The binder covers a face of the target, a DUF2087 domain-containing protein from Bacillota, where helices meet the surrounding loops. This surface takes in the start of the chain, a stretch near its end, and a mixture of hydrophobic and charged side chains between them. The binder is a nanobody of 122 residues. All structures and changes in binding described here come from computation, not from experiment.

Target sequence: MSTTELYFEIEKFQDSEGRLTLFPAKRRNKIISLFYLATKFEADVIYTEKQINEIIEANHTFQDKWLLRRELINLGLLCRLTDGSEYWLSKEPPLIENLLL

Starting nanobody: QVQLVETGGGLVQAGGSLRLSCAASGNTSGIHAMGWYRQAPGKQRELVAAIIGGILRLYADSVQGRFTISRDNAKNAVYLQMNSLTPEDTAVYFCNAQGERKSRYEPADEYWGQGTQVTVSS

Here is the predicted structure of the unmutated complex.
């Protein structure tokens, strides 16, 4: 999958500012949306839960940051300490092409 | 503006390895994605590998498992480790960098290197 294909596929689920307008129902589209959202975080940064929530809030319109955060963790894109004090991007995330087969 | 400089191309025997490097200089603070494209004679330019936002890695099917993209954020550099090379990998390899798209109607800024030749002999 190319970068152009990625942005073209996500386009129907976002507004003109690049915010997700819904969490897609089909698995392929969920995975693409979550990878897109994950690109809004920086590698090698430790975030608080508040910082994670602020970034997610700024990048979607349907007021369900807890769903999106949980989905990022479940897909293996976002990691956290058990007590929720630290979050960070996975250093060994799954390859999107392997998930979309 | 951003300038991209590729190094590490050259001639290698089939089955061999090369490591390409691309360093970004200039106003690099807006770079969101970096990657590699290649173009063989008579063929369209194609994506080889990209890293987006520090997490999303994309590979062409023909190179997955053989090539590895990596990034050094402190140096604003991206690397392509190419293993198990075959003559079909012969091409000019271009470094690419893109800013973050500001809206779906406004394309991201895009920058290209001059390219580096990779030749894989049988």

Residues are numbered sequentially along each chain, not by an antibody scheme. Every replacement is made in the binder, and each round builds on the best design so far, initially the starting nanobody.

Round 1 tries G54P, and the variant is predicted to be a weaker binder than the starting design. Gly54, in the binder's CDR2 loop, only grazes the target's Ala43, and the proline variant cannot be placed on the target with confidence. Proline restricts the backbone and lacks an amide hydrogen, which may distort this loop.

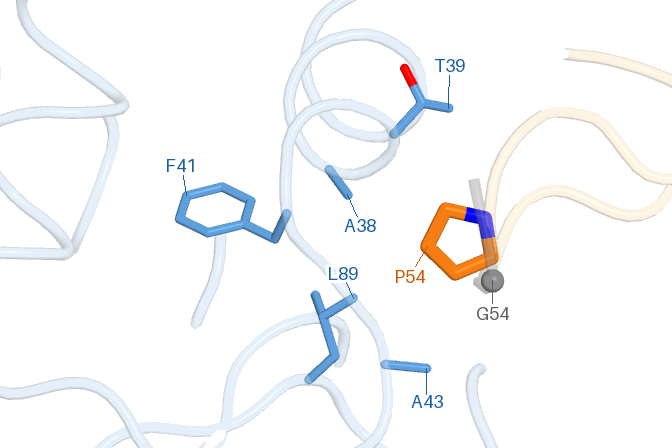
G54P near the target's Thr39, Phe41 and Ala43, with the old side chain gray, the new one orange and target residues blue. These views use one predicted model apiece and draw its polar contacts as dashes; the text goes by what most predictions agree on, which may be fewer bonds.

Round 2 combines I55M and R57S in CDR2, and the predicted grip is looser than before. Ile55 nestles among the target's Ala38, Thr39, Leu77, Leu89 and Pro93, while Arg57 skims Pro93 and Leu95 through Glu97. Flexible methionine may fill that largely hydrophobic pocket less well, but the variant's position is uncertain and either replacement could be responsible.

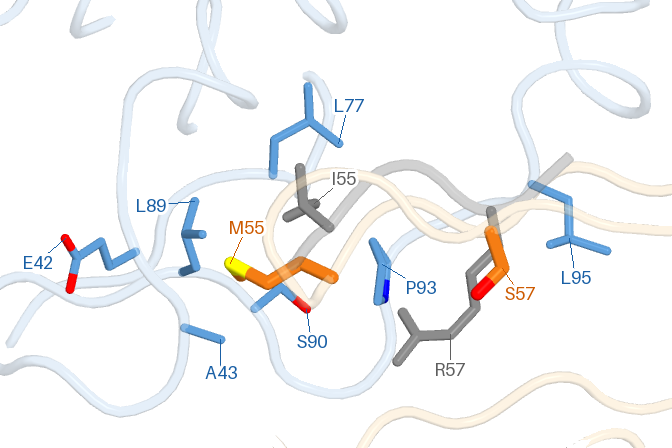
I55M and R57S, overlaid on the earlier pose, near the target's Leu77, Leu89, Pro93 and Leu95.

The replacement in round 3 is L58F, and its computed effect is a looser hold. Leu58 of CDR2 rests against the target's Met1, Ser2 and Thr3. No reliable pose emerges with phenylalanine, whose rigid ring may fit this spot less well than leucine does.

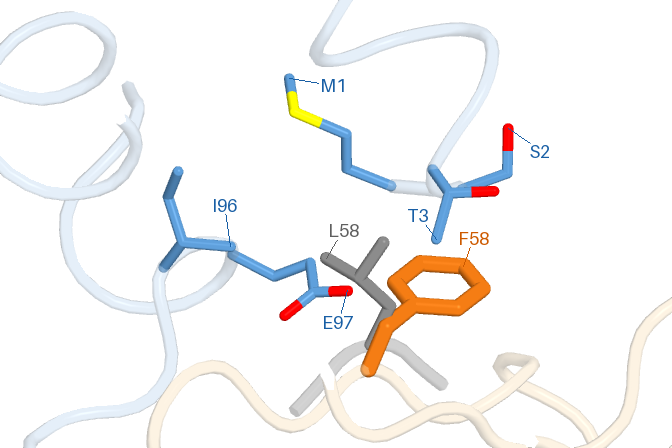
L58F beside the target's Met1, Ser2 and Thr3.

In round 4, R57G gives a binder predicted to be weaker than the best design so far. Arg57 has only glancing contact with the target around Leu95, and the variant has no dependable pose, so the contacts do not explain the loss. The arginine may help CDR2 keep its shape.

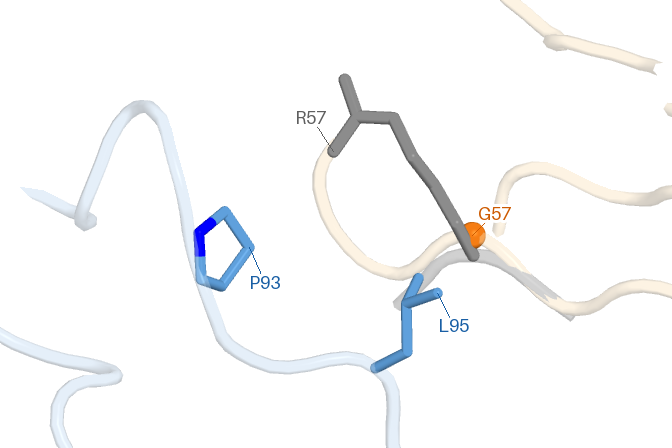
R57G, overlaid on the earlier pose, near the target's Pro93 and Leu95.

Round 5 makes E100Y in CDR3, and the modelled grip loosens. Glu100 forms a salt bridge with the target's Lys40. Where the variant sits is unclear, but neutral tyrosine cannot supply that pairing of charges, which is a likely reason.

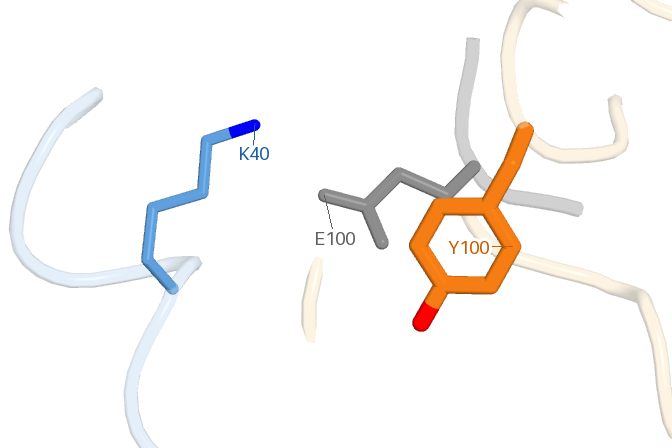
E100Y opposite the target's Lys40.

Round 6 brings I55R, with a looser predicted hold as the result. Ile55's packing against the target's Leu77, Leu89 and their neighbors gives way to an uncertain pose. Burying a charge among hydrophobic groups is costly, so arginine probably suits this pocket poorly.

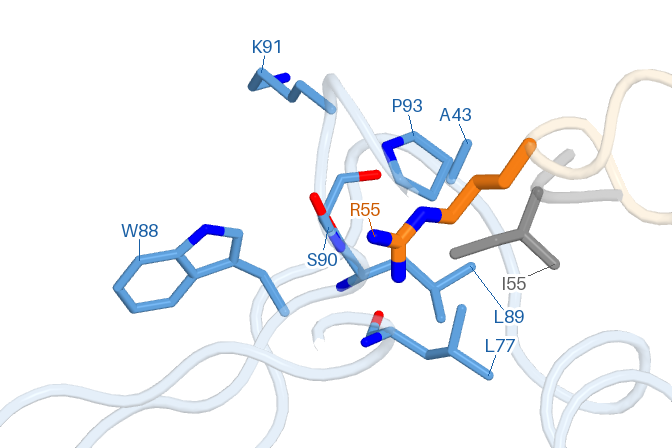
I55R, overlaid on the earlier pose, among the target's Leu77, Leu89 and Pro93.

Round 7 pairs G53S with L58I, and this variant is expected to bind more weakly. In CDR2, Gly53 brushes the target's Thr39, Phe41 and Leu89, and Leu58 lies against its first residues. The variant is not confidently placed. Serine could crowd a tight spot, or isoleucine's earlier branch point could spoil the packing, and this round cannot separate the two.

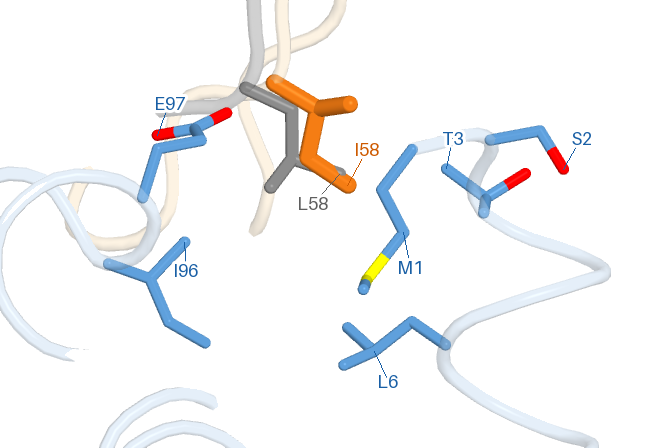
L58I near the target's Met1, Ser2, Thr3 and Leu6.

Round 8 introduces K102E and S103G in CDR3, and the predicted grip is far tighter than before. Lys102 only skims the target's Ser16 and Glu17, and Ser103 only Ser16. Now Glu102 makes a backbone-to-backbone hydrogen bond with the target's Gly18, and Gly103's backbone bonds to its Tyr36. The binder's Glu100 also gains packing and a hydrogen bond with the target's Tyr7, and framework residue Gln64 settles against the target's Leu95.

Since the new bonds at the replaced positions use the backbone, the pair probably lets the loop lie closer, perhaps through glycine's flexibility. Neither replacement can be credited alone. Both carry forward in the new best design so far.

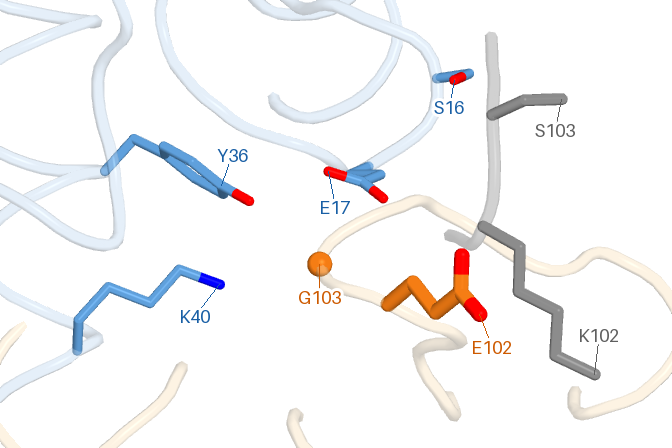
K102E and S103G, with the old binder overlaid on the new pose, near the target's Ser16, Glu17, Tyr36 and Lys40.

Round 9 makes L56F and Y105T, and the computed hold becomes much looser. Leu56 of CDR2 fits against the target's Leu6, Phe35, Thr39 and Ile96, while Tyr105 of CDR3 leans on its Tyr7. The variant has no trustworthy pose. Phenylalanine may overfill the first site, threonine may leave the second bare, or both.

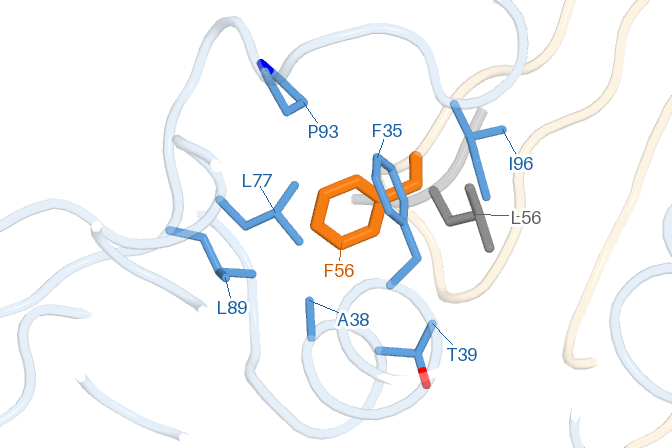
L56F near the target's Phe35, Thr39 and Ile96.

In round 10, the I52N variant is predicted to be a far weaker binder. Ile52, in CDR2, lies against the target's Thr3 and Thr39, and with asparagine the binder's placement becomes doubtful. Threonines have methyl groups as well as hydroxyls, and this result suggests that the contact depends on hydrophobic packing that an amide cannot provide.

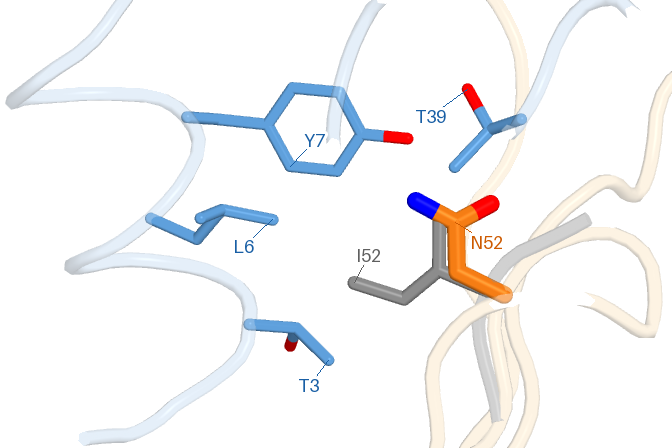
I52N, overlaid on the earlier pose, near the target's Thr3, Leu6 and Thr39.

Round 11 tests Y59K, whose modelled grip is much looser than before. Tyr59 of CDR2 lays its side chain on the target's Leu95 and makes a backbone hydrogen bond to Glu97. Lysine keeps the backbone atoms and might seem a good partner for that glutamate, yet no confident arrangement results. The ring's packing is probably what it fails to replace.

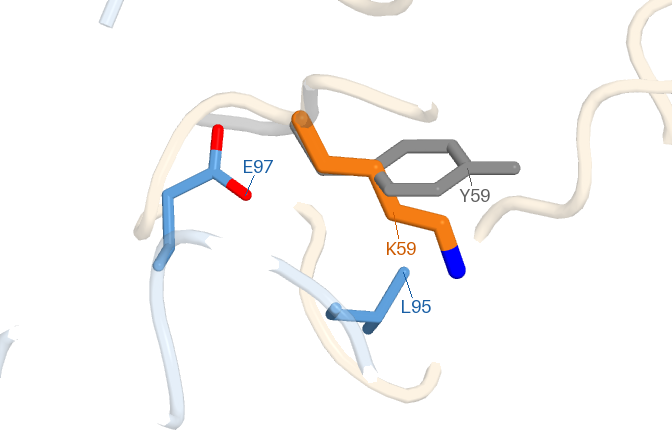
Y59K beside the target's Leu95 and Glu97.

Round 12 makes G54D, and the predicted hold becomes far tighter. Where Gly54 merely brushes the target's Phe41 and Ala43, Asp54 packs against Ala43 and hydrogen-bonds to its backbone. A short carboxylate is a good acceptor for an exposed backbone amide, which plausibly explains the gain. The gain comes even though the binder's Glu100 loses its contacts with the target's Tyr7, and Gly103 its bond to Tyr36. Asp54 joins the best design so far.

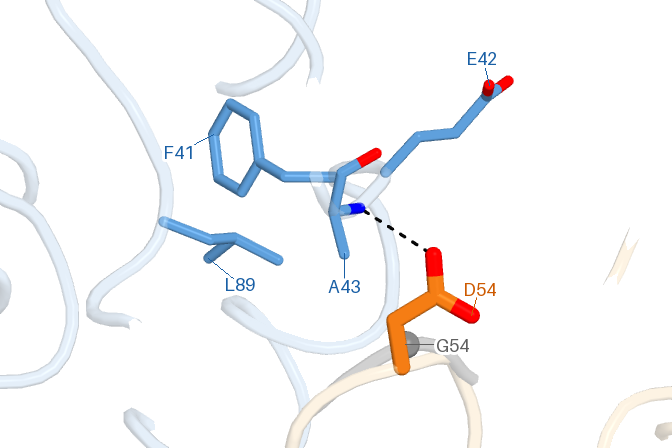
G54D near the target's Phe41, Glu42 and Ala43.

Round 13 combines D54I and I55F, giving a binder expected to be much weaker. Isoleucine's side chain cannot form a hydrogen bond like Asp54's to the target's Ala43, and phenylalanine puts a bulky ring where Ile55 meets the target's Leu77, Leu89 and Pro93. The pose is uncertain, and either replacement could account for the loss.

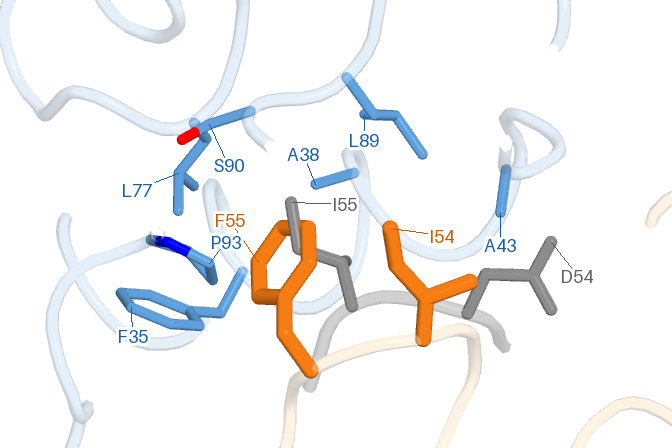
D54I and I55F near the target's Ala43, Leu77, Leu89 and Pro93.

With I55L in round 14, the computed grip is looser than before. Leu55 keeps the contacts with the target's Ala38, Leu77, Leu89 and Pro93 but trades Thr39 for Phe35, and the binder's Asp54 gains contact with the target's Glu42. The contacts alone hardly explain the loss. Since leucine and isoleucine differ only in branching, the pocket seems sensitive to exact shape.

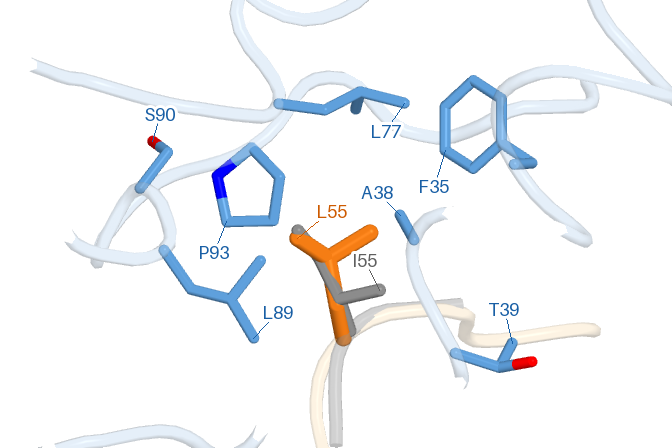
I55L among the target's Phe35, Ala38, Thr39, Leu77, Leu89 and Pro93.

The replacement in round 15 is L58Y, and the predicted hold is much looser. Leu58 packs against the target's Thr3 in the best design so far, whereas Tyr58 meets Met1 instead. The binder's Leu56 also picks up Met1, and its Gln64 loses a hydrogen bond to the target's Asn98. As with phenylalanine here, the ring seems to fit poorly, perhaps shifting the neighboring contacts.

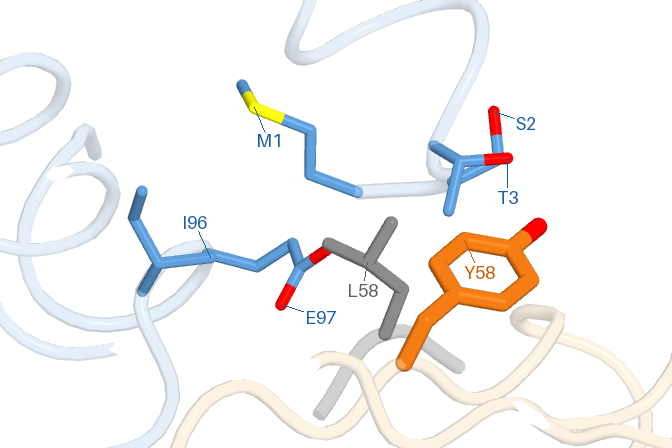
L58Y near the target's Met1, Thr3 and Glu97.

Round 16 pairs I52V with L56N, and the variant is modelled as a far weaker binder. Ile52 touches the target's Thr3, Leu6 and Thr39, and Leu56 its Leu6, Phe35 and Thr39, so the two share one patch. The variant cannot be positioned reliably. Shortening one side chain and making the other polar probably weakens that shared packing, though their separate effects are unknown.

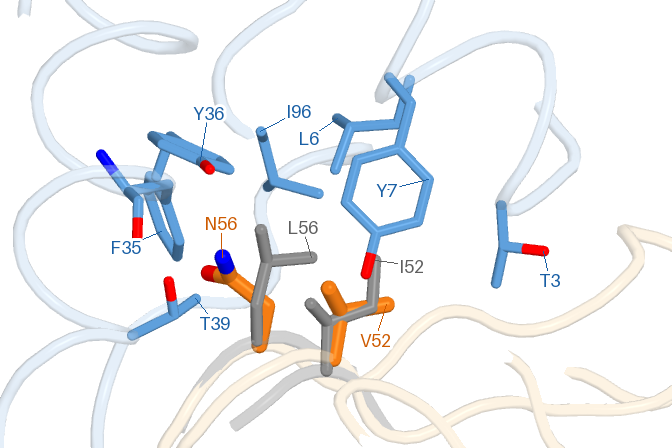
I52V and L56N, overlaid on the earlier pose, near the target's Thr3, Leu6, Phe35 and Thr39.

Round 17 makes I55V and Y105G, and the expected grip loosens. Val55 still reaches the target's Ala38 and Pro93 but no longer Thr39, Leu77 or Leu89. Tyr105's packing, here against the target's Glu11, becomes a backbone hydrogen bond from Gly105 to the same residue. An underfilled pocket is a plausible cause, but the missing ring may contribute too.

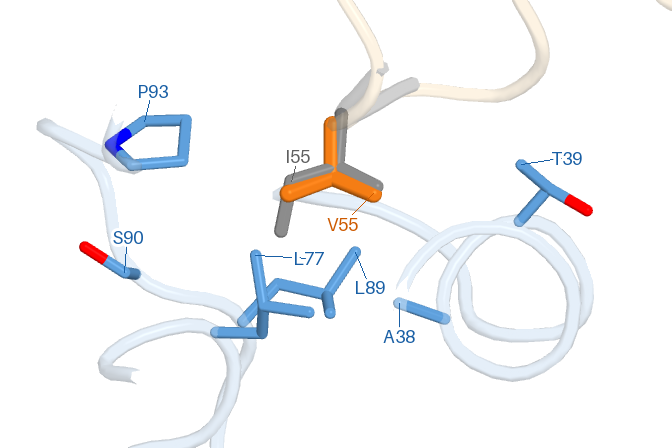
I55V among the target's Ala38, Leu77, Leu89 and Pro93.

Round 18 brings L56Q and R101H, and their computed effect is a much looser hold. Leu56 sits against the target's Leu6, Phe35 and Thr39, while Arg101 of CDR3 packs on its Glu11 and forms a salt bridge with it. No convincing pose remains. Glutamine brings polarity to a hydrophobic patch, and histidine is shorter than arginine and usually uncharged, so both are suspects.

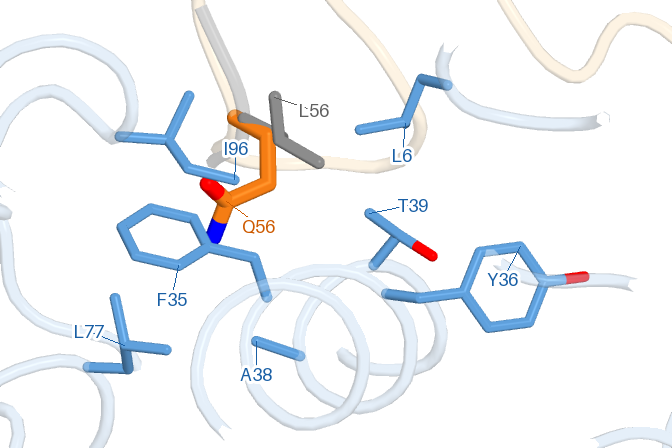
L56Q, overlaid on the earlier pose, near the target's Leu6, Phe35 and Thr39.

In round 19, the Y59F variant is predicted to be a stronger binder than the best design so far. Phe59 keeps both the packing on the target's Leu95 and the backbone bond to Glu97, so the hydroxyl appears dispensable. In CDR3, Glu100 again packs on the target's Tyr7, Gly103 regains its bond to Tyr36, and Arg104 hydrogen-bonds to the backbone of the target's Asp15. The local contacts do not explain these distant gains. Phe59 is kept.

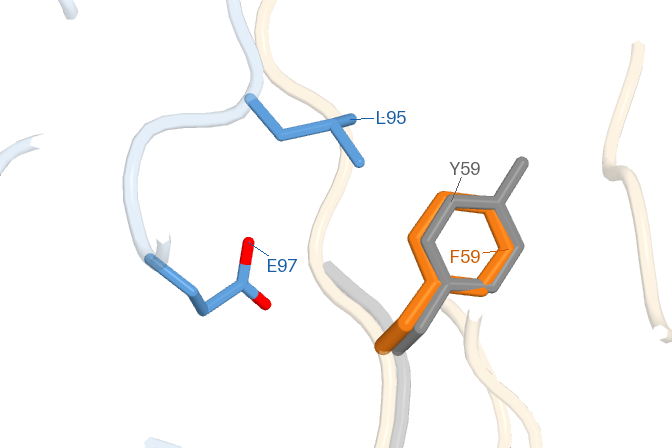
Y59F beside the target's Leu95 and Glu97.

The best design overall carries G54D, Y59F, K102E and S103G. It is predicted to bind far better than the starting nanobody, and its interface is modelled with confidence.

Final nanobody: QVQLVETGGGLVQAGGSLRLSCAASGNTSGIHAMGWYRQAPGKQRELVAAIIGDILRLFADSVQGRFTISRDNAKNAVYLQMNSLTPEDTAVYFCNAQGEREGRYEPADEYWGQGTQVTVSS

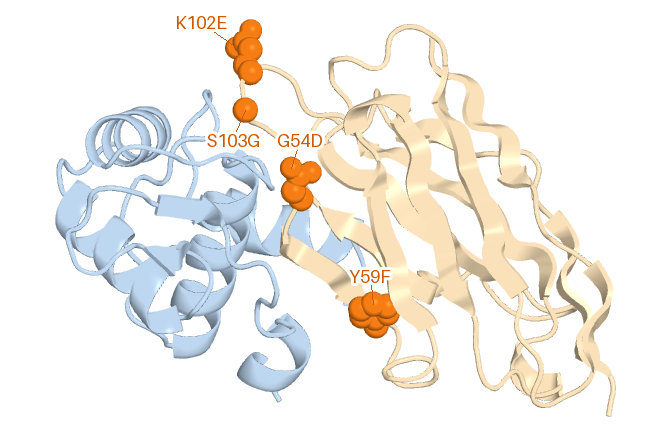
The whole final complex, with the target pale blue, the binder pale orange and the side chains that differ from the start as orange spheres.

For this target, the predictions favor a closely fitted hydrophobic core in CDR2. The binder's Ile55 fills the pocket around the target's Ala38, Leu77, Leu89 and Pro93, Ile52 and Leu56 cover the patch around its Leu6 and Thr39, and Leu58 rests on its Thr3. Binder position 59 does best with an aromatic ring against the target's Leu95, phenylalanine ahead of tyrosine.

Around that core, the predictions favor well-placed polar groups: the binder's Asp54 at the backbone of the target's Ala43, and its Glu100 opposite the target's Lys40. They also favor Glu102 and Gly103 as a pair, in a CDR3 whose backbone reaches the target's Tyr36 and whose Tyr105 lies against the target's Tyr7, Phe8 and Glu11.

The replacements to avoid, by the same predictions, are polar or charged side chains in the core, rings at binder position 58, proline at 54, lysine at 59 and loss of the charge at 100. Even leucine for Ile55 costs predicted binding, and Arg57 is best left in place despite its slight contact with the target.